The target is a PurE domain-containing protein from Bacteria, and the binder is a minibinder of 66 residues.

Target sequence: MDIHELLLKVKNNEIDLSEAEKTLKKLPYEDLGFAKLDHHRMLRSGFGEVVYCSGKSTEHLVKIFQSFNEKNINIMGTRASKEQYEAINALMPEAEYDEMSRIVKIMRNVPEQTGLIAVCTGGTSDIAVAEEAAQTAEFFGSRVMRVYDVGVAGIHRLLSKIEDINKANCIVAVAGMEGALPGVIAGMSHKPVIAVPTSIGYGANFNGLSSLLTMLNSCAEGIAVVNIDNGFGAGYMSTQINRLAVQ
Starting binder, the first baseline: DEERKERLLAAIDAYVEEAEALPGDPDFTEEDLALNLAAFAELAEGNEEIEERLKEVEERLYAARQ

Predicted starting complex, target first:
């Protein structure tokens, strides 16, 4: 019996607290150490499996998808090429692909969307990375509010929506140019901010290094920065935060 | 309260740093700048320290665009 199942039984009055306490005390110390690993699995196991598609041959990727599809669960592939999608779709026609975010999905059930995550971009060139974050968060059951194209020229659009943005439990800020957007958001909100530097940009962006350095140097308290272009990581982490807030 | 004021000042400063670096961007017009500053001023809710900062920022950003 896992810990989540045990807690549900207590909540539903199927066992009393004394029985639950006895069960928890039987867990060895190493199992408590593994609870962190089991927590990461449980975070995903109720929602499906995730596959990193980049660099895999179409043949190998199809076998992975077929293996997961036999379990009759949701499957999300990240960084998928159109060619990889077409190979998957040929054998699993229920597969859906969003070329912008490079996400391929097979959805057996649509999870109930809970809480709220806001996903913001500075410019329109950042939307691809932002959609990766948003769709990842949605795959794991988070409700997402999209606030796109609110960079330096359009910051008034961000500010006009700040009351709605502050209803979110976590804010994802995606920016390729200089990276001030997370700092502005952190000044306007007490909610956690996950900053995603992007490699897309003009001038001396150096494949996202300039944006990354700007975000790191402008860190207000409450900002965490993920790797360049890592929309998946931001969607995953923002979901972890959102789930803590709604429990 | 004082924490909210300090956070808004920090947000204004973060905006200024980026906006000051982009005076040649054809997609960042003087109308956009005026709208952005007006939006910050509305959030100031009459706080004199924030309004003084915005006045200084306005002069600085318009000077950078010349």
């Amino acid at each position: 019996m896992d810990i989540h199942e045990l807690l549900l039984k207590v909540k539903n009055n199927e066992i009393d607290l004394s029985e639950a306490e006895k069960t928890l005390k039987k867990l060895p110390y190493e199992d408590l150490g593994f609870a962190k690993l089991d927590h990461h699995r449980m975070l995903r196991s109720g929602f499906g499996e995730v596959v990193y598609c980049s660099g895999k041959s179409t043949e190998h990727l199809v076998k992975i998808f077929q293996s997961f599809n036999e379990k009759n669960i949701n499957i999300m592939g990240t960084r998928a090429s159109k060619e990889q999608y077409e190979a998957i779709n040929a054998l699993m026609p229920e597969a859906e692909y969003d070329e912008m975010s490079r996400i391929v999905k097979i959805m057996r059930n649509v999870p109930e969307q809970t809480g709220l995550i806001a996903v913001c971009t500075g410019g329109t060139s950042d939307i691809a990375v932002a959609e990766e974050a948003a769709q990842t968060a949605e795959f794991f059951g988070s409700r997402v509010m999209r606030v796109y194209d609110v960079g330096v020229a359009g910051i008034h659009r961000l500010l006009s929506k700040i009351e709605d943005i502050n209803k979110a439990n976590c804010i994802v800020a995606v920016a390729g140019m200089e990276g001030a957007l997370p700092g502005v958001i952190a000044g306007m909100s007490h909610k956690p901010v996950i900053a995603v530097p992007t490699s897309i940009g003009y001038g001396a962006n150096f494949n996202g290094l300039s944006s990354l350095l700007t975000m790191l140097n402008s860190c207000a308290e409450g900002i965490a920065v993920v790797n360049i272009d890592n929309g998946f990581g931001a969607g995953y982490m923002s979901t972890q935060i959102n789930r803590l807030a709604v429990q | 309260d004082e924490e909210r004021k300090e956070r808004l000042l920090a947000a204004i400063d973060a905006y200024v740093e980026e906006a000051e670096a982009l005076p040649g961007d054809p997609d960042f017009t003087e109308e956009d700048l005026a709208l952005n500053l007006a939006a910050f001023a509305e959030l100031a809710e009459g706080n004199e320290e924030i309004e003084e900062r915005l006045k200084e920022v306005e002069e600085r950003l318009y000077a950078a665009r010349q």

Every structure, contact and verdict on binding here is computed; none comes from an experiment.

Problem: Ala14 lies in the binder's helix 1. The first step is A14Q, which trades a small nonpolar side chain for a longer polar one. How does the design respond?

Solution: It roughly matches the baseline in silico, so the baseline stays as it is. Ala14 rests on the target's Gly183 and Val184, whereas Gln14 reaches Ala180 instead. Nearby, the binder's Glu18 gains a hydrogen bond to the backbone of the target's Gly179, but Ala11 loses its contacts with Gly187 and Met188. These gains and losses plausibly offset each other.

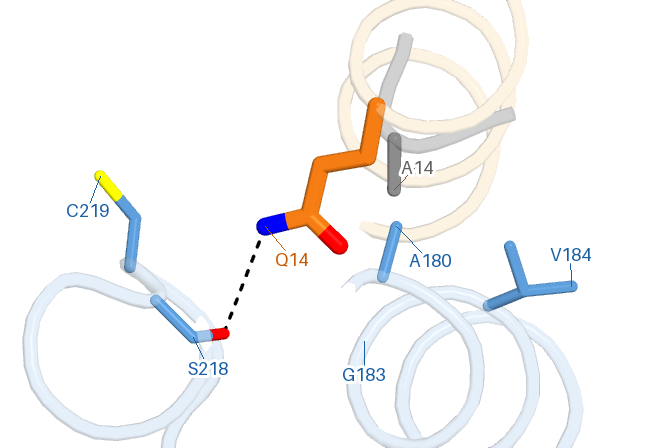
A14Q, with the old side chain in gray, the new one in orange, and the target's Ala180, Gly183, Val184, Ser218 and Cys219 in blue. Dashes in these pictures mark polar contacts in a single prediction; some don't hold up in repeat predictions, and the text doesn't count them.

Problem: Ala11 is one helical turn before Ala14. What follows from A11V, a modest increase in nonpolar bulk?

Solution: Again there is no clear change in silico, and the baseline is kept. Val11 touches the same target residues as Ala11 does: Val184, Gly187 and Met188. The binder's Arg7 gains a hydrogen bond to the backbone of Gly187, while Leu8 and Leu43 both lose Met188. The extra bulk seems to be accommodated at some cost to its neighbors.

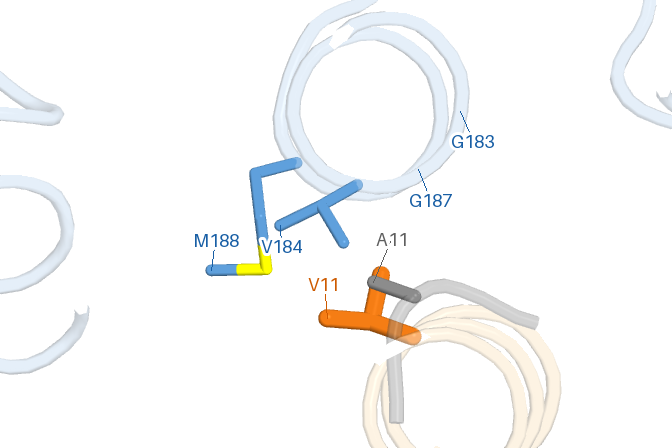
A11V beside the target's Gly183, Val184, Gly187 and Met188.

Problem: The next step joins two helices: E18T in helix 1 and N36R in helix 2. Can the binder take both?

Solution: E18T/N36R underperforms the baseline by a wide margin in silico and is not carried forward. In the baseline, Glu18 hydrogen-bonds to the backbone of the target's Ala180, although it also sits near the like-charged Glu178. Asn36 hydrogen-bonds to His156 and to the backbone of Val152, Ala153, Ile155 and His156. The variant's modelled pose is too uncertain to show what replaces these contacts. Arginine is much larger than asparagine and may not fit in its place, but the step doesn't separate the two substitutions.

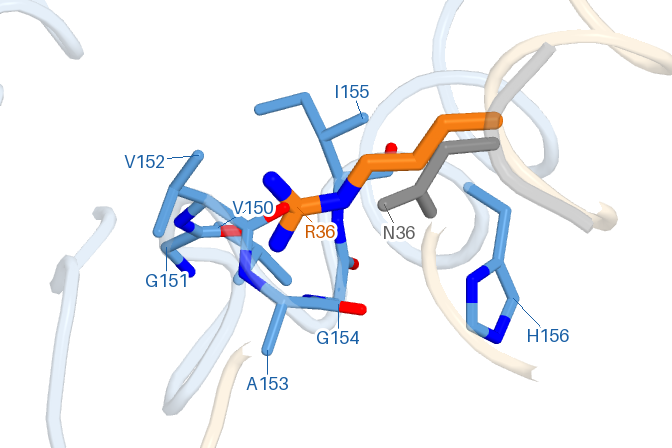
N36R laid onto the earlier design's pose, with the target's Val150, Gly151, Val152, Ala153, Gly154, Ile155 and His156.

Problem: Three substitutions come together: L22I at the end of helix 1, and A39Q and F40M in helix 2. What is their joint effect?

Solution: L22I/A39Q/F40M falls far short of the baseline in silico, so none of it is kept. The baseline has Leu22 against the target's Val152, Ala39 against His156 and Leu159, and Phe40 against Leu159. No reliable pose emerges for the variant. One possible reason is that Gln39 brings a larger, polar side chain to a spot beside nonpolar Leu159, though the blame can't be assigned to one substitution.

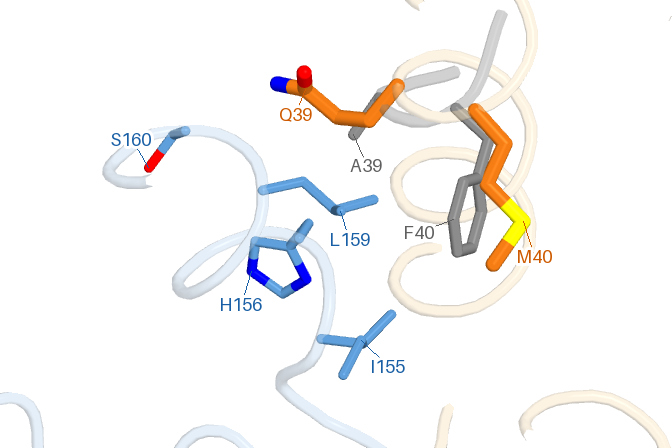
A39Q and F40M, with the target's Ile155, His156, Leu159 and Ser160.

Problem: A11G and A21Q alter helix 1, while L35E puts a negative charge in helix 2. Where does this combination land?

Solution: A11G/A21Q/L35E performs about as well as the baseline in silico, and the baseline remains unchanged. Gly11 makes only faint contact with the target's Val184, Gly187 and Met188. Gln21 has no lasting contact, but Ala21 has little to lose, just a light touch on Glu178. Glu35 still rests on His156, as Leu35 does, perhaps because a polar side chain is acceptable beside histidine.

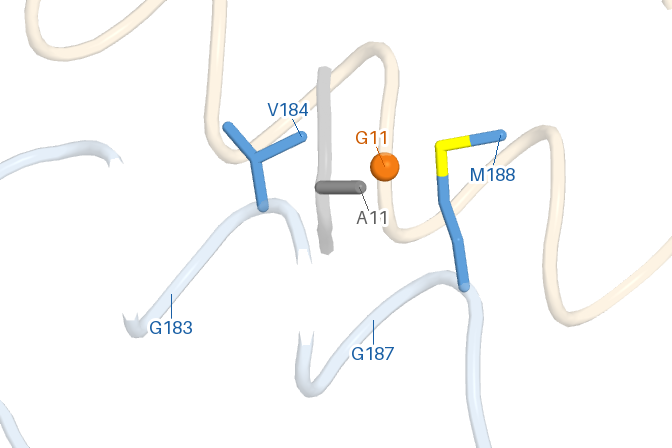
A11G near the target's Gly183, Val184, Gly187 and Met188.

Problem: Tyr15 and Ala21 both belong to helix 1. What does Y15D/A21K do, with one new negative charge and one new positive charge?

Solution: The pair underperforms heavily in silico, and the baseline holds. Tyr15 lies against the target's Val152 and Ile155 and hydrogen-bonds to the backbone of Val152. Aspartate is smaller, charged and not aromatic, so it probably can't replace that nonpolar contact. The variant has no trustworthy pose, and the effect of Lys21 can't be judged separately.

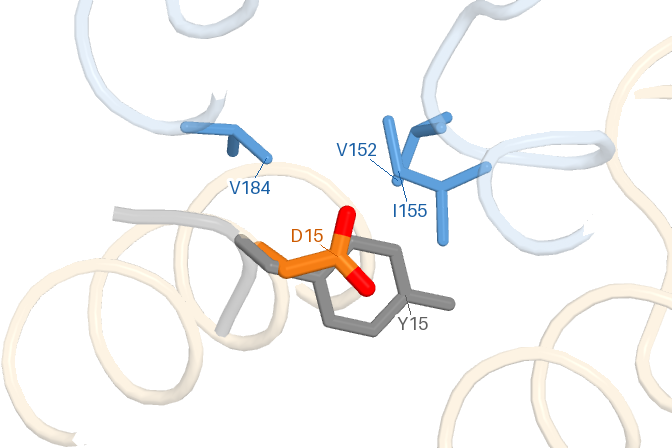
Y15D laid onto the earlier design's pose, with the target's Val152, Ile155 and Val184.

Problem: A11S and A14Y change helix 1, and N36H changes helix 2. Does the interface absorb all three?

Solution: A11S/A14Y/N36H is far worse than the baseline by prediction and is set aside. The baseline has two small alanines close to the target's Gly183, Val184, Gly187 and Met188, and Asn36 bonded to the backbone from Val152 to His156. The model gives no dependable view of the new contacts. Tyr14 may simply be too bulky, since it is larger than the glutamine tolerated there earlier, but His36 could equally be at fault.

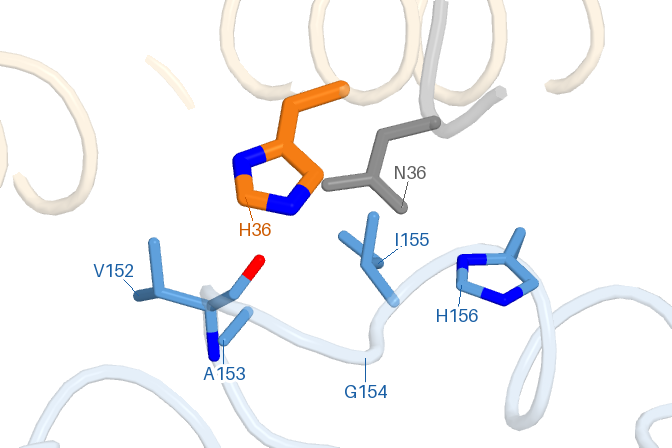
N36H, with the target's Val152, Ala153, Gly154, Ile155 and His156.

Problem: Both changes now fall in helix 2: A34R adds a long, charged side chain, and L43F swaps one nonpolar group for a larger aromatic one. What is the result?

Solution: A34R/L43F outperforms the baseline in silico and becomes the new baseline. Position 34 has no steady contact with the target before or after. Leu43 sits against the target's Leu159 and Met188, and Phe43 keeps both while adding Ile162. The wider nonpolar contact likely helps, although the step doesn't isolate it from Arg34.

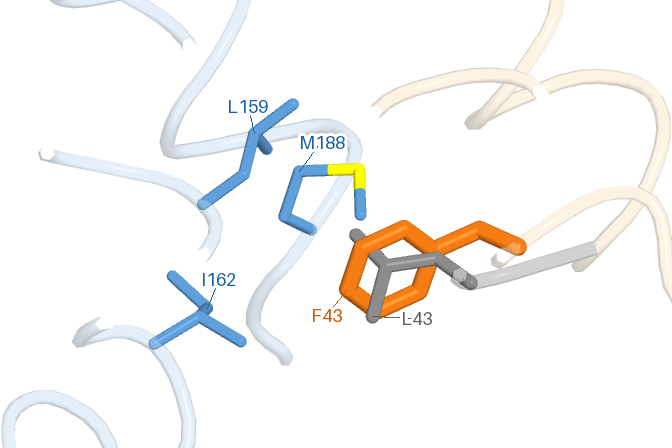
L43F, with the target's Leu159, Ile162 and Met188.

Problem: On this new baseline, A11L enlarges a helix 1 side chain and N36S shortens one in helix 2. How do they fare together?

Solution: A11L/N36S underperforms by a large margin in silico, leaving the baseline in place. Ala11 now rests on the target's Val184 and Gly187, and Asn36 keeps its hydrogen bonds to His156 and the 152 to 156 backbone. The variant's pose is unreliable. Serine can form hydrogen bonds too, but it is shorter and perhaps can't sustain so many; Leu11 remains an equally open suspect.

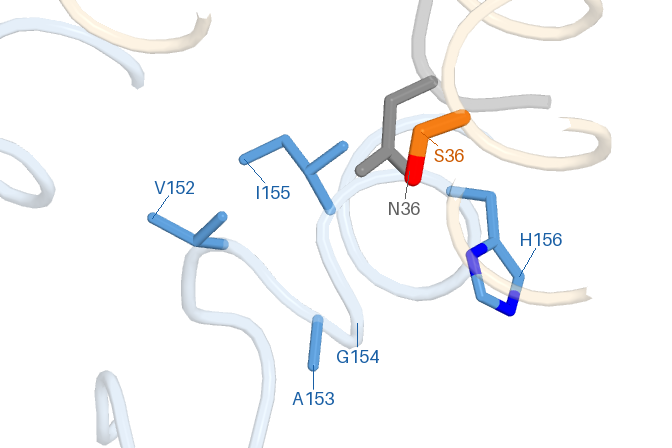
N36S, with the target's Val152, Ala153, Gly154, Ile155 and His156.

Problem: L8S and Y15R affect helix 1, and N36M affects helix 2. What happens when polar and nonpolar character are exchanged at these three places?

Solution: L8S/Y15R/N36M lags far behind the baseline in silico and is discarded. The baseline's Leu8 covers the target's Met188, Tyr15 covers Val152 and Ile155, and Asn36 supplies its set of hydrogen bonds. Methionine's side chain can't offer asparagine's hydrogen bonding, which may contribute. With no confident model and three simultaneous substitutions, the shares can't be divided.

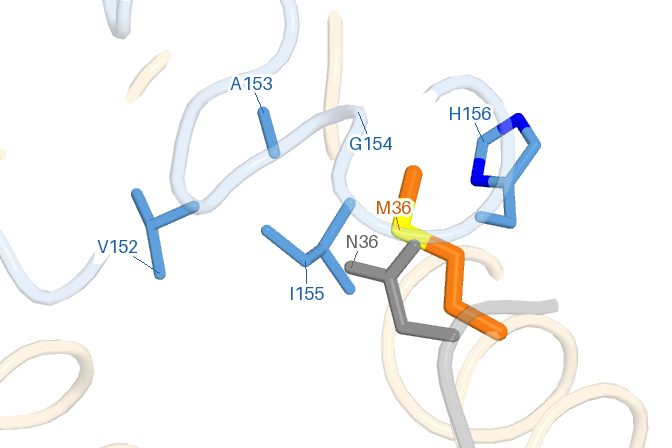
N36M laid onto the earlier design's pose, with the target's Val152, Ala153, Gly154, Ile155 and His156.

Problem: Position 21 in helix 1 is revisited alone, with A21R. What does a long, positively charged side chain do here?

Solution: A21R outperforms the baseline in silico, so it is carried forward. Ala21 has no steady contact in the baseline, while Arg21 lies against the target's Glu178 and forms a salt bridge with it. The attraction of opposite charges is the likely reason, and here the gain belongs to a single substitution. The binder's Asp32 also picks up contact with Ala153.

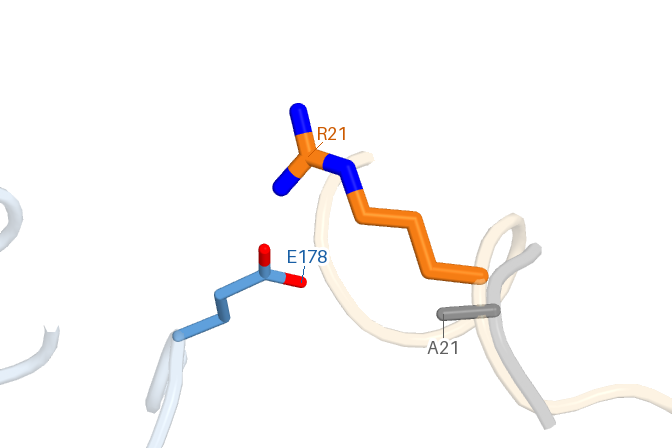
A21R, with the target's Glu178.

Problem: This step combines L22D at the end of helix 1, P23A in the following loop and I50L in helix 3. What do they do as a group?

Solution: L22D/P23A/I50L outperforms the baseline in silico and replaces it. The contacts don't explain why. Leu22 rests on the target's Val152, whereas Asp22 hardly meets it, and positions 23 and 50 have no steady contact before or after. The benefit may lie within the binder itself, but the model's contacts don't show that.

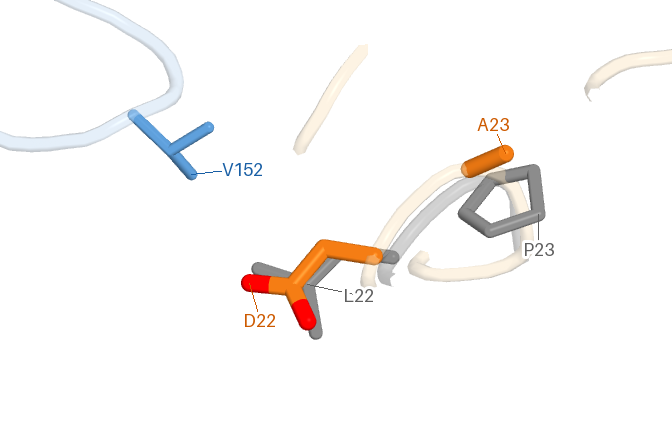
L22D and P23A, with the target's Val152.

Problem: Helix 2 receives two nonpolar changes: L35I, a change of shape, and A39L, an increase in size. Is the interface indifferent to them?

Solution: No: L35I/A39L underperforms badly in silico, and the baseline stands. Yet Ile35 still meets the target's His156, and Leu39 still meets His156 and Leu159. The one recorded loss is Asn36's hydrogen bond to the backbone of Ile155. Leu39's added bulk might disturb its neighbor, but the listed contacts alone don't account for so large a drop.

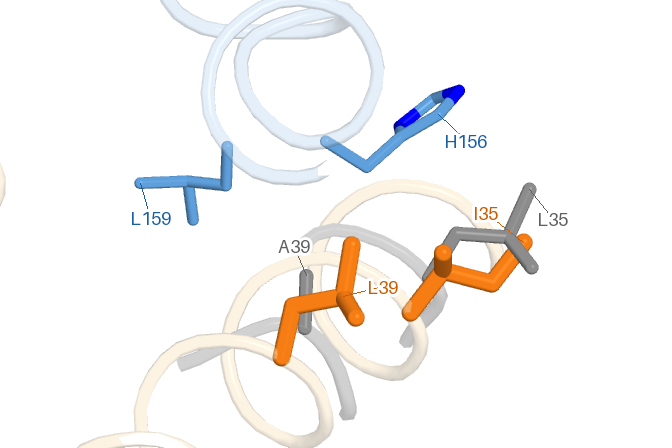
A39L and L35I, with the target's His156 and Leu159.

Problem: A11G, E18K and L35H are combined, including a reversal of charge at position 18. What is the outcome?

Solution: A11G/E18K/L35H is far weaker than the baseline in silico and is rejected. Gly11 only grazes the target's Gly183 and Val184, while His35 still rests on His156. Lys18 gives up the hydrogen bond to the backbone of Ala180 and bonds to that of Met177 instead. Arg21 also loses its hydrogen bond to the backbone of Glu178. Lys18 may compete with Arg21 for the region around Glu178, though the substitutions are not separated.

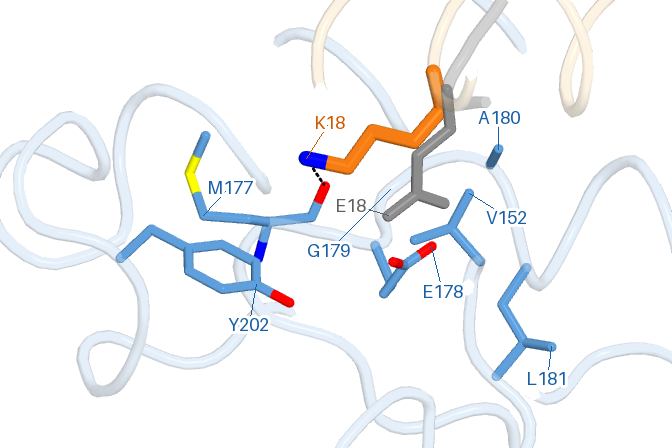
E18K, with the target's Val152, Met177, Glu178, Gly179, Ala180, Leu181 and Tyr202.

Problem: R21Q removes a charge from helix 1, while L35V and F40E alter helix 2. How does the trio compare?

Solution: R21Q/L35V/F40E underperforms by a wide margin in silico, and the baseline is retained. There, Arg21 pairs with the target's Glu178, Leu35 touches His156, and Phe40 lies against Ile155 and Leu159. The variant's pose can't be trusted. Glu40 would put a negative charge beside nonpolar residues, a probable handicap, but losing Arg21's charge could matter as well.

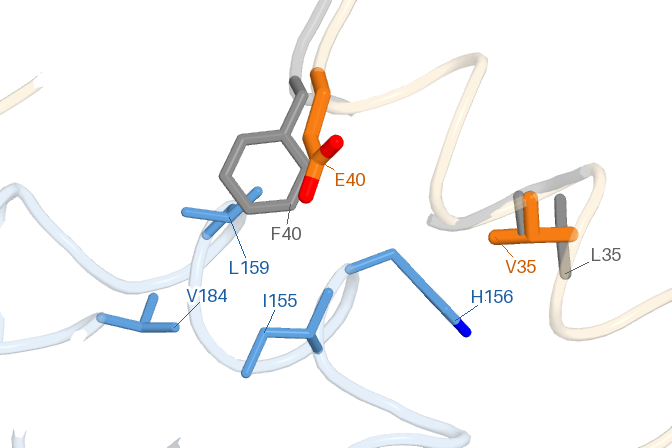
F40E and L35V laid onto the earlier design's pose, with the target's Ile155, His156, Leu159 and Val184.

The overall best is therefore the baseline set by L22D/P23A/I50L, which also carries A34R/L43F and A21R. It far outperforms the starting design in silico, with a confidently predicted interface.

Final binder: DEERKERLLAAIDAYVEEAERDAGDPDFTEEDLRLNLAAFAEFAEGNEELEERLKEVEERLYAARQ

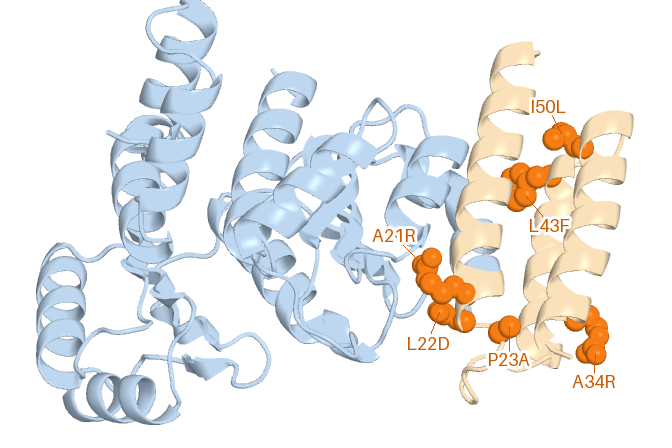
The whole final complex, with the target in pale blue, the binder in pale orange, and the side chains that differ from the start as orange spheres.

Problem: What does this target want from a binder?

Solution: The predictions favor two helices with different duties. In helix 1, position 11 suits a small side chain: valine is neutral, glycine is neutral in one combination, and serine and leucine appear only in failing ones. Position 14 tolerates glutamine as well as alanine. Tyr15 is best kept as an aromatic beside the target's Val152 and Ile155, and Glu18 as a partner for the Ala180 backbone, though their replacements were never tested alone. The clearest lesson is Arg21, whose positive charge answers the target's Glu178.

In helix 2, Asn36 looks central because it hydrogen-bonds along the backbone from Val152 to His156. Arginine, histidine, serine and methionine all fail there, always in company. Positions 40 and 43 favor large aromatic side chains against Ile155, Leu159, Ile162 and Met188, while position 39 favors a small one. Position 35 is less strict, since glutamate passes in one combination. Arg7 and Phe28 also make contacts, but they were never varied.

The predictions advise against charge at positions 15 and 40, and against extra bulk at position 39. Where substitutions came together, these remain cautions rather than proven rules.